The target is a replicative helicase loader/inhibitor from an uncultured Oscillibacter sp.

Target sequence: MTFEETGIIMDILKTAYPQFYSGPNAPDRVKTLRLWAEMFARDGVALVAAAVKALIESDSKGFPPHIGAVKEKLRFISGGNEITEAEAQCH

Starting minibinder sequence: SLEELMELAEEVVERVIYEEYAPRLDLSDEIKELLAEHIKPQAAFMVQKEYEARGGLTEEEVIEMVEDFVRHDLDLILPSQQ

In silico complex, binder last:
Amino acid sequence: MTFEETGIIMDILKTAYPQFYSGPNAPDRVKTLRLWAEMFARDGVALVAAAVKALIESDSKGFPPHIGAVKEKLRFISGGNEITEAEAQCH
Amino acid sequence: SLEELMELAEEVVERVIYEEYAPRLDLSDEIKELLAEHIKPQAAFMVQKEYEARGGLTEEEVIEMVEDFVRHDLDLILPSQQ
Repeated sequence: MTFEETGIIMDILKTAYPQFYSGPNAPDRVKTLRLWAEMFARDGVALVAAAVKALIESDSKGFPPHIGAVKEKLRFISGGNEITEAEAQCH
Repeated sequence: SLEELMELAEEVVERVIYEEYAPRLDLSDEIKELLAEHIKPQAAFMVQKEYEARGGLTEEEVIEMVEDFVRHDLDLILPSQQ
């Protein structure tokens, strides 16, 4: 995703975790956008947003998702959607 | 003190990234620095939340919890790991 698209993801995270992303020790926004754009350069913003939203919805402890967690969730979303026609017929 | 434990958390993050993972991350020095600056406040926030939940933490508990967190995160980030 692009630097501009990463802004969409960061707005979602800031809304969900204001104590972290809007707090006194919040990471720098521009540096965070550069990092996430680089780390997710080959990932589409729609799938990254879906992964982030899923992590937020399942989070019971109030910990903002880290980059590794989002990458892991992206793999599960992609793996969960790779059902072959034969496998779909068996289920 | 909570502030000292949060500073310890950030020191642990820097050590793990630069001493344990830096050769394997295959990232530019700029991106490694950005990664460290992003992970440090996350670790400090985690220590703060756990300190409040447990009514305190020892230095040993902070070191263990932060090392586990950073190692887990970086293992999932490594571009060439299987």

Every structure and outcome described here is a computed prediction, not a laboratory measurement.

Round 1. How do the substitutions F45Y, Q48R and P79R together alter the starting binder's interaction with the target?

Result: The predicted interaction is enhanced, and this variant becomes the template, the best design so far and the basis for further substitutions. Binder Tyr45, on helix 2, keeps phenylalanine's place against target Gln19, Phe20, Phe63 and Pro64, a largely nonpolar patch suited to an aromatic ring. Positions 48 and 79 make no lasting contact before or after, but binder Ser80 now meets target Lys71. Removing Pro79 may steady the end of helix 3, though no substitution can be credited alone.

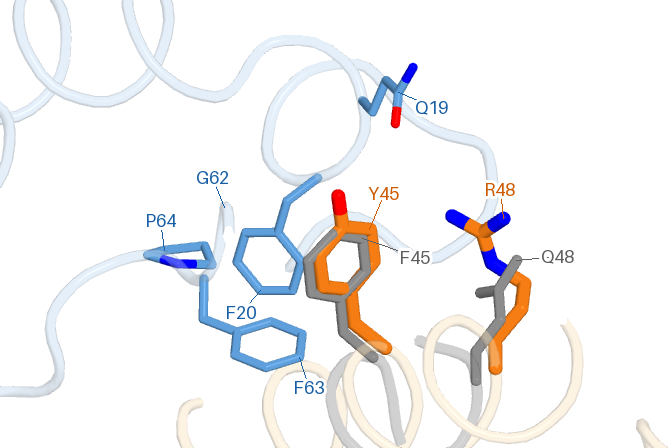
F45Y and Q48R near target Gln19, Phe20, Phe63 and Pro64, with old side chains in gray, new ones in orange and target residues in blue. Each close-up shows one of several predicted models, with close polar atoms joined by dashes; the text counts only contacts that most of the models share.

Round 2. Does S80A raise, lower or preserve binding?

Result: It preserves predicted binding, and the template stays. Alanine rests against target Lys71 just as serine does, so the hydroxyl at this end of helix 3 appears dispensable.

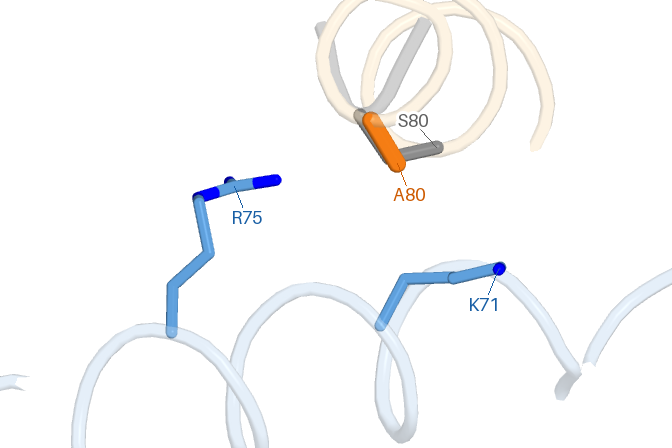
S80A beside target Lys71 and Arg75.

Round 3. How does the I31L variant stack up against the template?

Result: It is roughly level in predicted binding and is not adopted. Binder Ile31, early in helix 2, lies against target Glu38. Leucine keeps that contact and also reaches target Leu35 and Met39, but the wider reach brings no evident benefit.

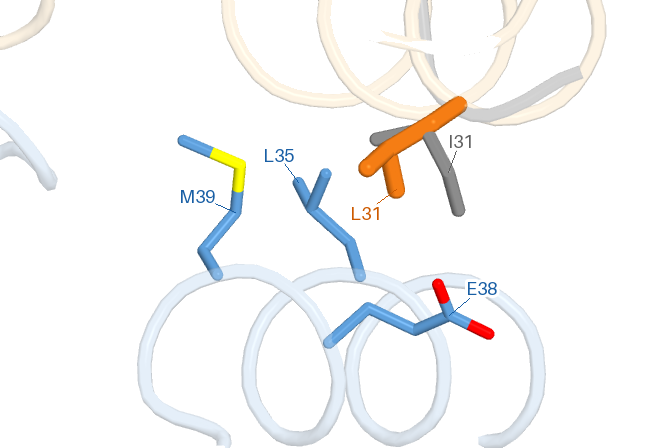
I31L with target Leu35, Glu38 and Met39.

Round 4. What happens to predicted affinity with M46G?

Result: Predicted affinity holds steady, and the template is unchanged. Binder Met46, on helix 2, leans on target Phe63, which glycine only grazes. Binder Lys49 also loses that ring, while binder Phe69 picks it up, perhaps compensating. Binder Arg79 moves near the similarly charged target Arg75 without an apparent net cost.

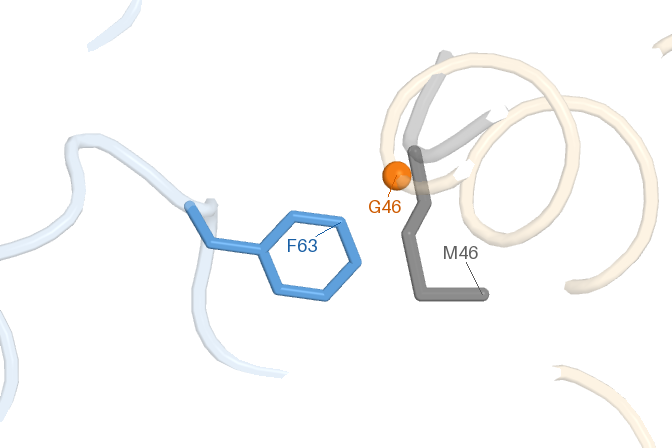
M46G next to target Phe63.

Round 5. Does L76D favor binding or disfavor it?

Result: It disfavors binding in the prediction and is dropped. Binder Leu76, on helix 3, sits against target Gly68 and Glu72. Aspartate keeps these neighbors but replaces a nonpolar surface with a negative charge beside Glu72, so repulsion is a likely cause. Elsewhere, binder His38 gains contact with target Ile67, and binder Arg79 again approaches target Arg75.

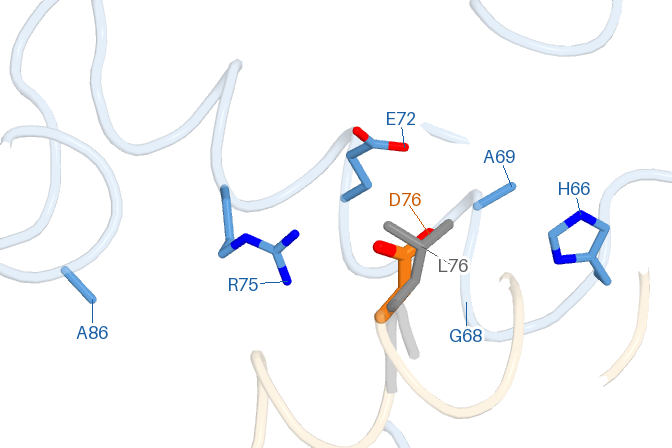
L76D among target residues including Gly68, Glu72 and Arg75.

Round 6. How do L35Y, H38Y and M46L together alter the interaction?

Result: The predicted interaction is diminished, so the template stands. On helix 2, binder position 35 trades its contact with target Leu35 for one with target Ile67. Binder His38 hydrogen-bonds to target Trp36, whereas Tyr38 bonds to target Tyr21 and lies against target Thr32, Leu35, Trp36 and Ile67. Binder Leu46 still meets target Phe63.

Further along the helix, binder Pro41, Tyr45 and Lys49 lose touch with target Phe20, Pro64 and Phe63, respectively. The bulkier tyrosines may push the helix out of position, although their effects cannot be separated from that of M46L.

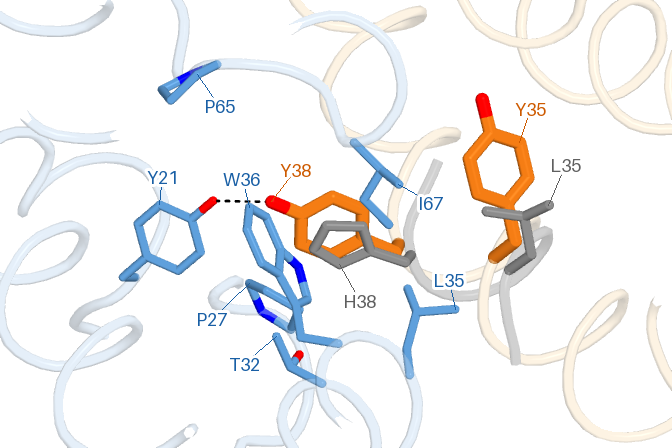
H38Y and L35Y with target residues including Tyr21, Thr32, Leu35, Trp36 and Ile67.

Round 7. Taken together, do E37S, E50Q and I77A raise, lower or preserve binding?

Result: They lower predicted binding sharply and are discarded. On helix 2, Ser37 gives up glutamate's salt bridge to target Lys31, and Gln50 loses a faint contact with target Phe63. On helix 3, Ile77 spans target Met39 and Ile67, but the smaller alanine reaches only Ile67. Binder Leu27 also parts from target Met39, and binder Leu76 from target Glu72. Both the lost charge pairing and the thinner hydrophobic cover could contribute.

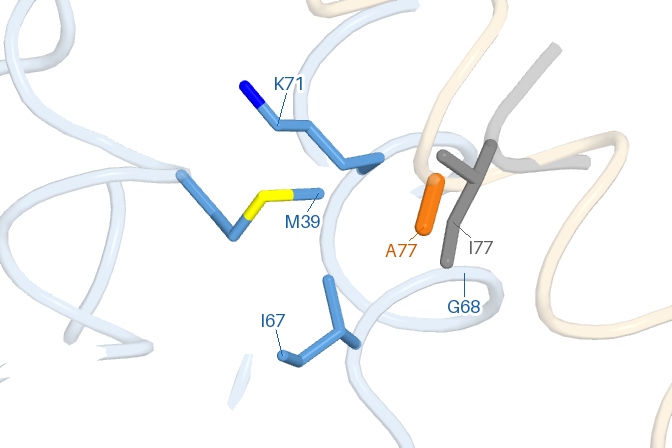
I77A near target Met39, Ile67, Gly68 and Lys71.

Round 8. How does the L27Y variant compare with the template?

Result: The two are about level in predicted binding, and leucine stays. In this binder loop, either side chain rests on target Met39, suggesting room for different large, mostly nonpolar residues. With tyrosine, binder Leu35 also reaches target Met39 and binder His38 reaches target Ile67, to no clear advantage.

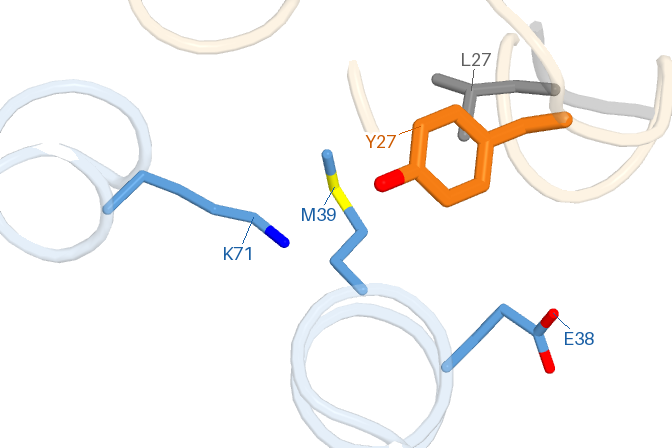
L27Y beside target Glu38, Met39 and Lys71.

Round 9. What change in predicted affinity follows from P41Q?

Result: Predicted affinity rises substantially, and this variant becomes the template. Glutamine contacts target Phe20 and Pro27, as proline did, while binder Asp73 loses its hydrogen bond to target His66. The contacts therefore do not explain the gain. Position 41 lies within helix 2, where proline cannot donate a backbone hydrogen bond, so glutamine may allow a more regular helix against the target.

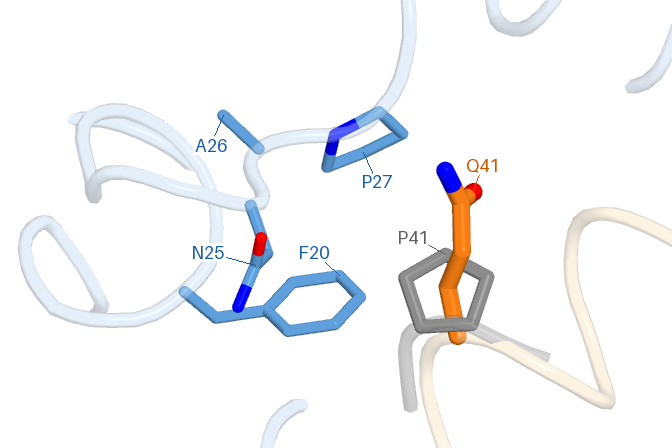
P41Q with target Phe20, Asn25, Ala26 and Pro27.

Round 10. Does V16I favor binding or disfavor it?

Result: Neither, according to the prediction, so the template keeps valine. Both residues sit on helix 1, out of the target's reach. Hydrogen bonds appear from binder Lys49 to the backbone of target Gly62 and between binder Asp73 and target His66, without shifting the outcome.

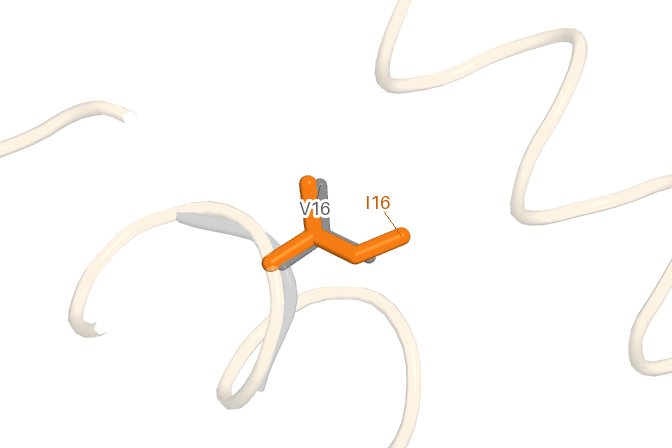
V16I, with no target residue near enough to be shown.

Round 11. How does Q42H alter the interaction?

Result: The predicted interaction is essentially unaltered, and glutamine is retained. Binder Gln42, on helix 2, lies against target Phe20 and His66. Histidine keeps both and adds target Pro64, while binder His38 meets target Ile67 and binder Asp73 bonds to target His66. Either polar, largely uncharged side chain seems to suit this ring-lined site.

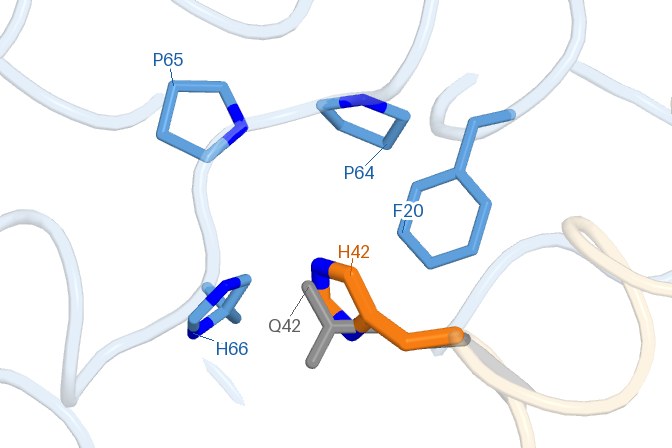
Q42H among target Phe20, Pro64, Pro65 and His66.

Round 12. Does D75E raise, lower or preserve binding?

Result: It preserves predicted binding and is not carried forward. The substitution lengthens a side chain on helix 3 while keeping its charge, and neither version engages the target.

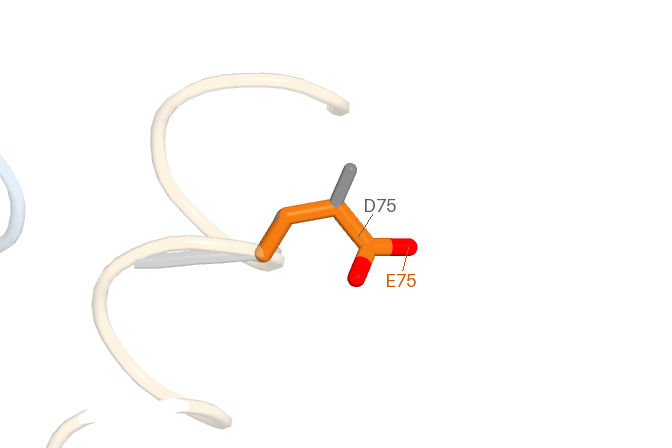
D75E, with no target residue in close range.

Round 13. Where does the Y18R variant stand against the template?

Result: It is predicted to bind about as well, and the template remains. Exchanging a ring for a positive charge is a big chemical change, but this helix 1 position has no persistent target contact in either form. The bond between binder Asp73 and target His66 returns, again without visible benefit.

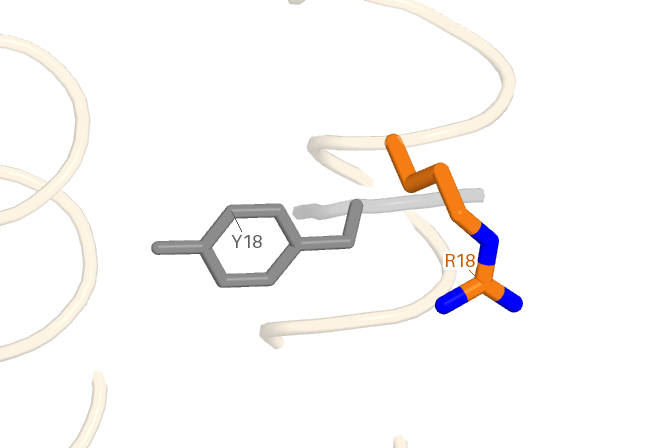
Y18R, with no target residue close enough to draw.

Round 14. What happens to predicted affinity with Q41S, R48T and L76E combined?

Result: Predicted affinity falls, and the set is rejected. Binder Ser41 keeps glutamine's contacts with target Phe20 and Pro27, and Thr48 brushes target Asn25 where arginine had no regular partner. Binder His38 gains target Pro27, while binder Glu50 loses the contact with target Phe63 that it makes in this template. Like leucine, Glu76 lies against target Gly68 and Glu72, but it sets one acid beside another. The parallel with L76D suggests repulsion, although the other substitutions may share the cost.

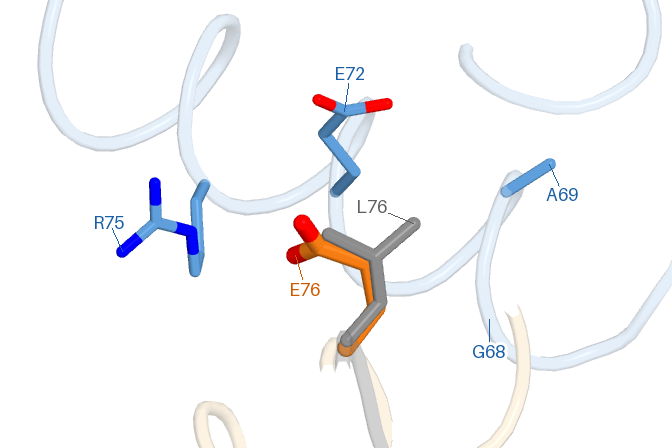
L76E near target Gly68, Ala69, Glu72 and Arg75.

Round 15. Do D29P, Q42H and A44V together favor binding or disfavor it?

Result: Neither, the prediction suggests, and the template carries on. Position 29 stays clear of the target, and proline is probably tolerated there because it falls at the start of helix 2. Binder His42 retains target Phe20 and His66, and Val44 skims target Asn25, which alanine does not engage. The changes at binder His38 and Asp73 from round 11 recur, and binder Glu50 leaves target Phe63.

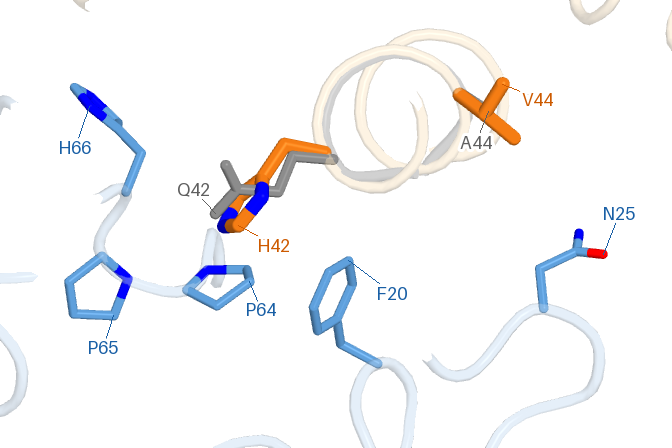
Q42H and A44V with target residues including Phe20, Asn25, Pro64 and His66.

Round 16. How do L35D, E37A and Y45D together alter the interaction?

Result: The predicted interaction is greatly diminished, and none is kept. The variant cannot be placed reliably on the target, so its contacts are unknown. In the template, binder Leu35 meets target Leu35, binder Glu37 pairs with target Lys31, and binder Tyr45 covers the patch around target Phe20 and Phe63. Putting charges into hydrophobic sites while removing a salt bridge plausibly undermines helix 2's hold, though the share of each is unclear.

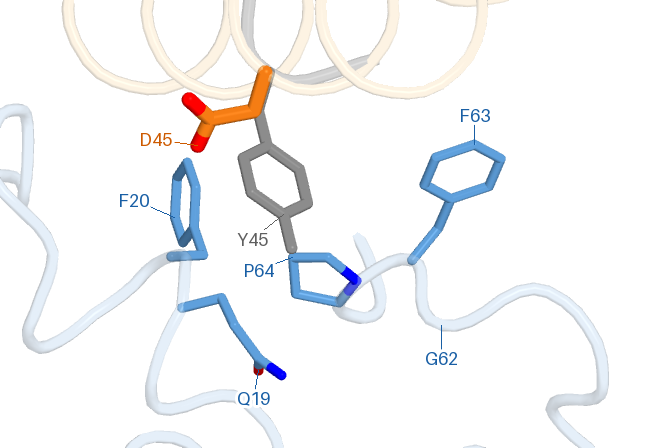
Y45D, with the variant overlaid on the template's pose, near target Gln19, Phe20, Phe63 and Pro64.

Round 17. Do L35M, Q42D and R79M together raise, lower or preserve binding?

Result: They lower predicted binding markedly, leaving the template in place. Binder Met35 keeps leucine's contact with target Leu35, and Met79 only brushes target Arg75, removing arginine's like-charge pairing. Binder Asp42 all but loses target Phe20 and His66, which glutamine and histidine both reach. Binder Glu50 also leaves target Phe63, and binder Asp73 regains its bond to target His66. The short, charged Asp42 is the likeliest cause, but it is not tested alone.

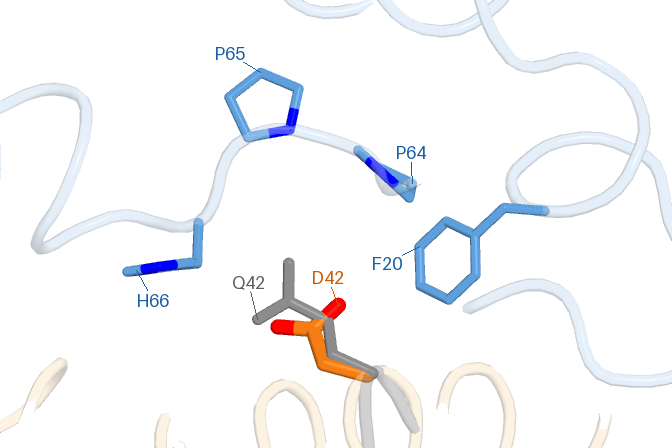
Q42D beside target Phe20, Pro64, Pro65 and His66.

The best design overall is the round 9 template, which carries F45Y, Q48R, P79R and P41Q and is predicted to bind far better than the starting design.

Final sequence: SLEELMELAEEVVERVIYEEYAPRLDLSDEIKELLAEHIKQQAAYMVRKEYEARGGLTEEEVIEMVEDFVRHDLDLILRSQQ

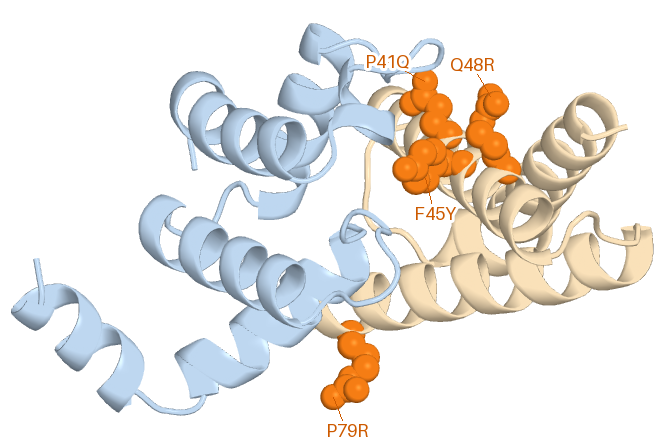
The final complex, with the target in pale blue, the binder in pale orange and side chains that differ from the start as orange spheres.

The predictions favor a binder whose helices 2 and 3 carry the interface. On helix 2, they favor glutamine over proline at 41, glutamine or histidine at 42, and an aromatic ring at 45, together covering target Phe20, Pro27, Phe63, Pro64 and His66. Nonpolar side chains at binder positions 27, 31, 34, 35 and 77 suit the surface around target Leu35, Met39 and Ile67, and Leu76 suits target Gly68 and Glu72.

The favored design also keeps salt bridges from binder Glu30 and Glu37 to target Arg34 and Lys31, respectively. Binder His38 hydrogen-bonds to target Trp36, and binder Asp73 to the backbone of target Gly68. These contacts are never tested singly, so their individual worth is uncertain. Binder positions 16, 18, 46, 75 and 80 tolerate the replacements tried alone, and extra contacts do not by themselves improve predicted binding.

The clearest things to avoid are proline at binder position 41 and an acid at 76, beside target Glu72. More tentatively, since the evidence comes from combined substitutions, the predictions discourage aspartate at 35, 42 or 45, tyrosines at both 35 and 38, and trimming Glu37 or Ile77 to a small side chain.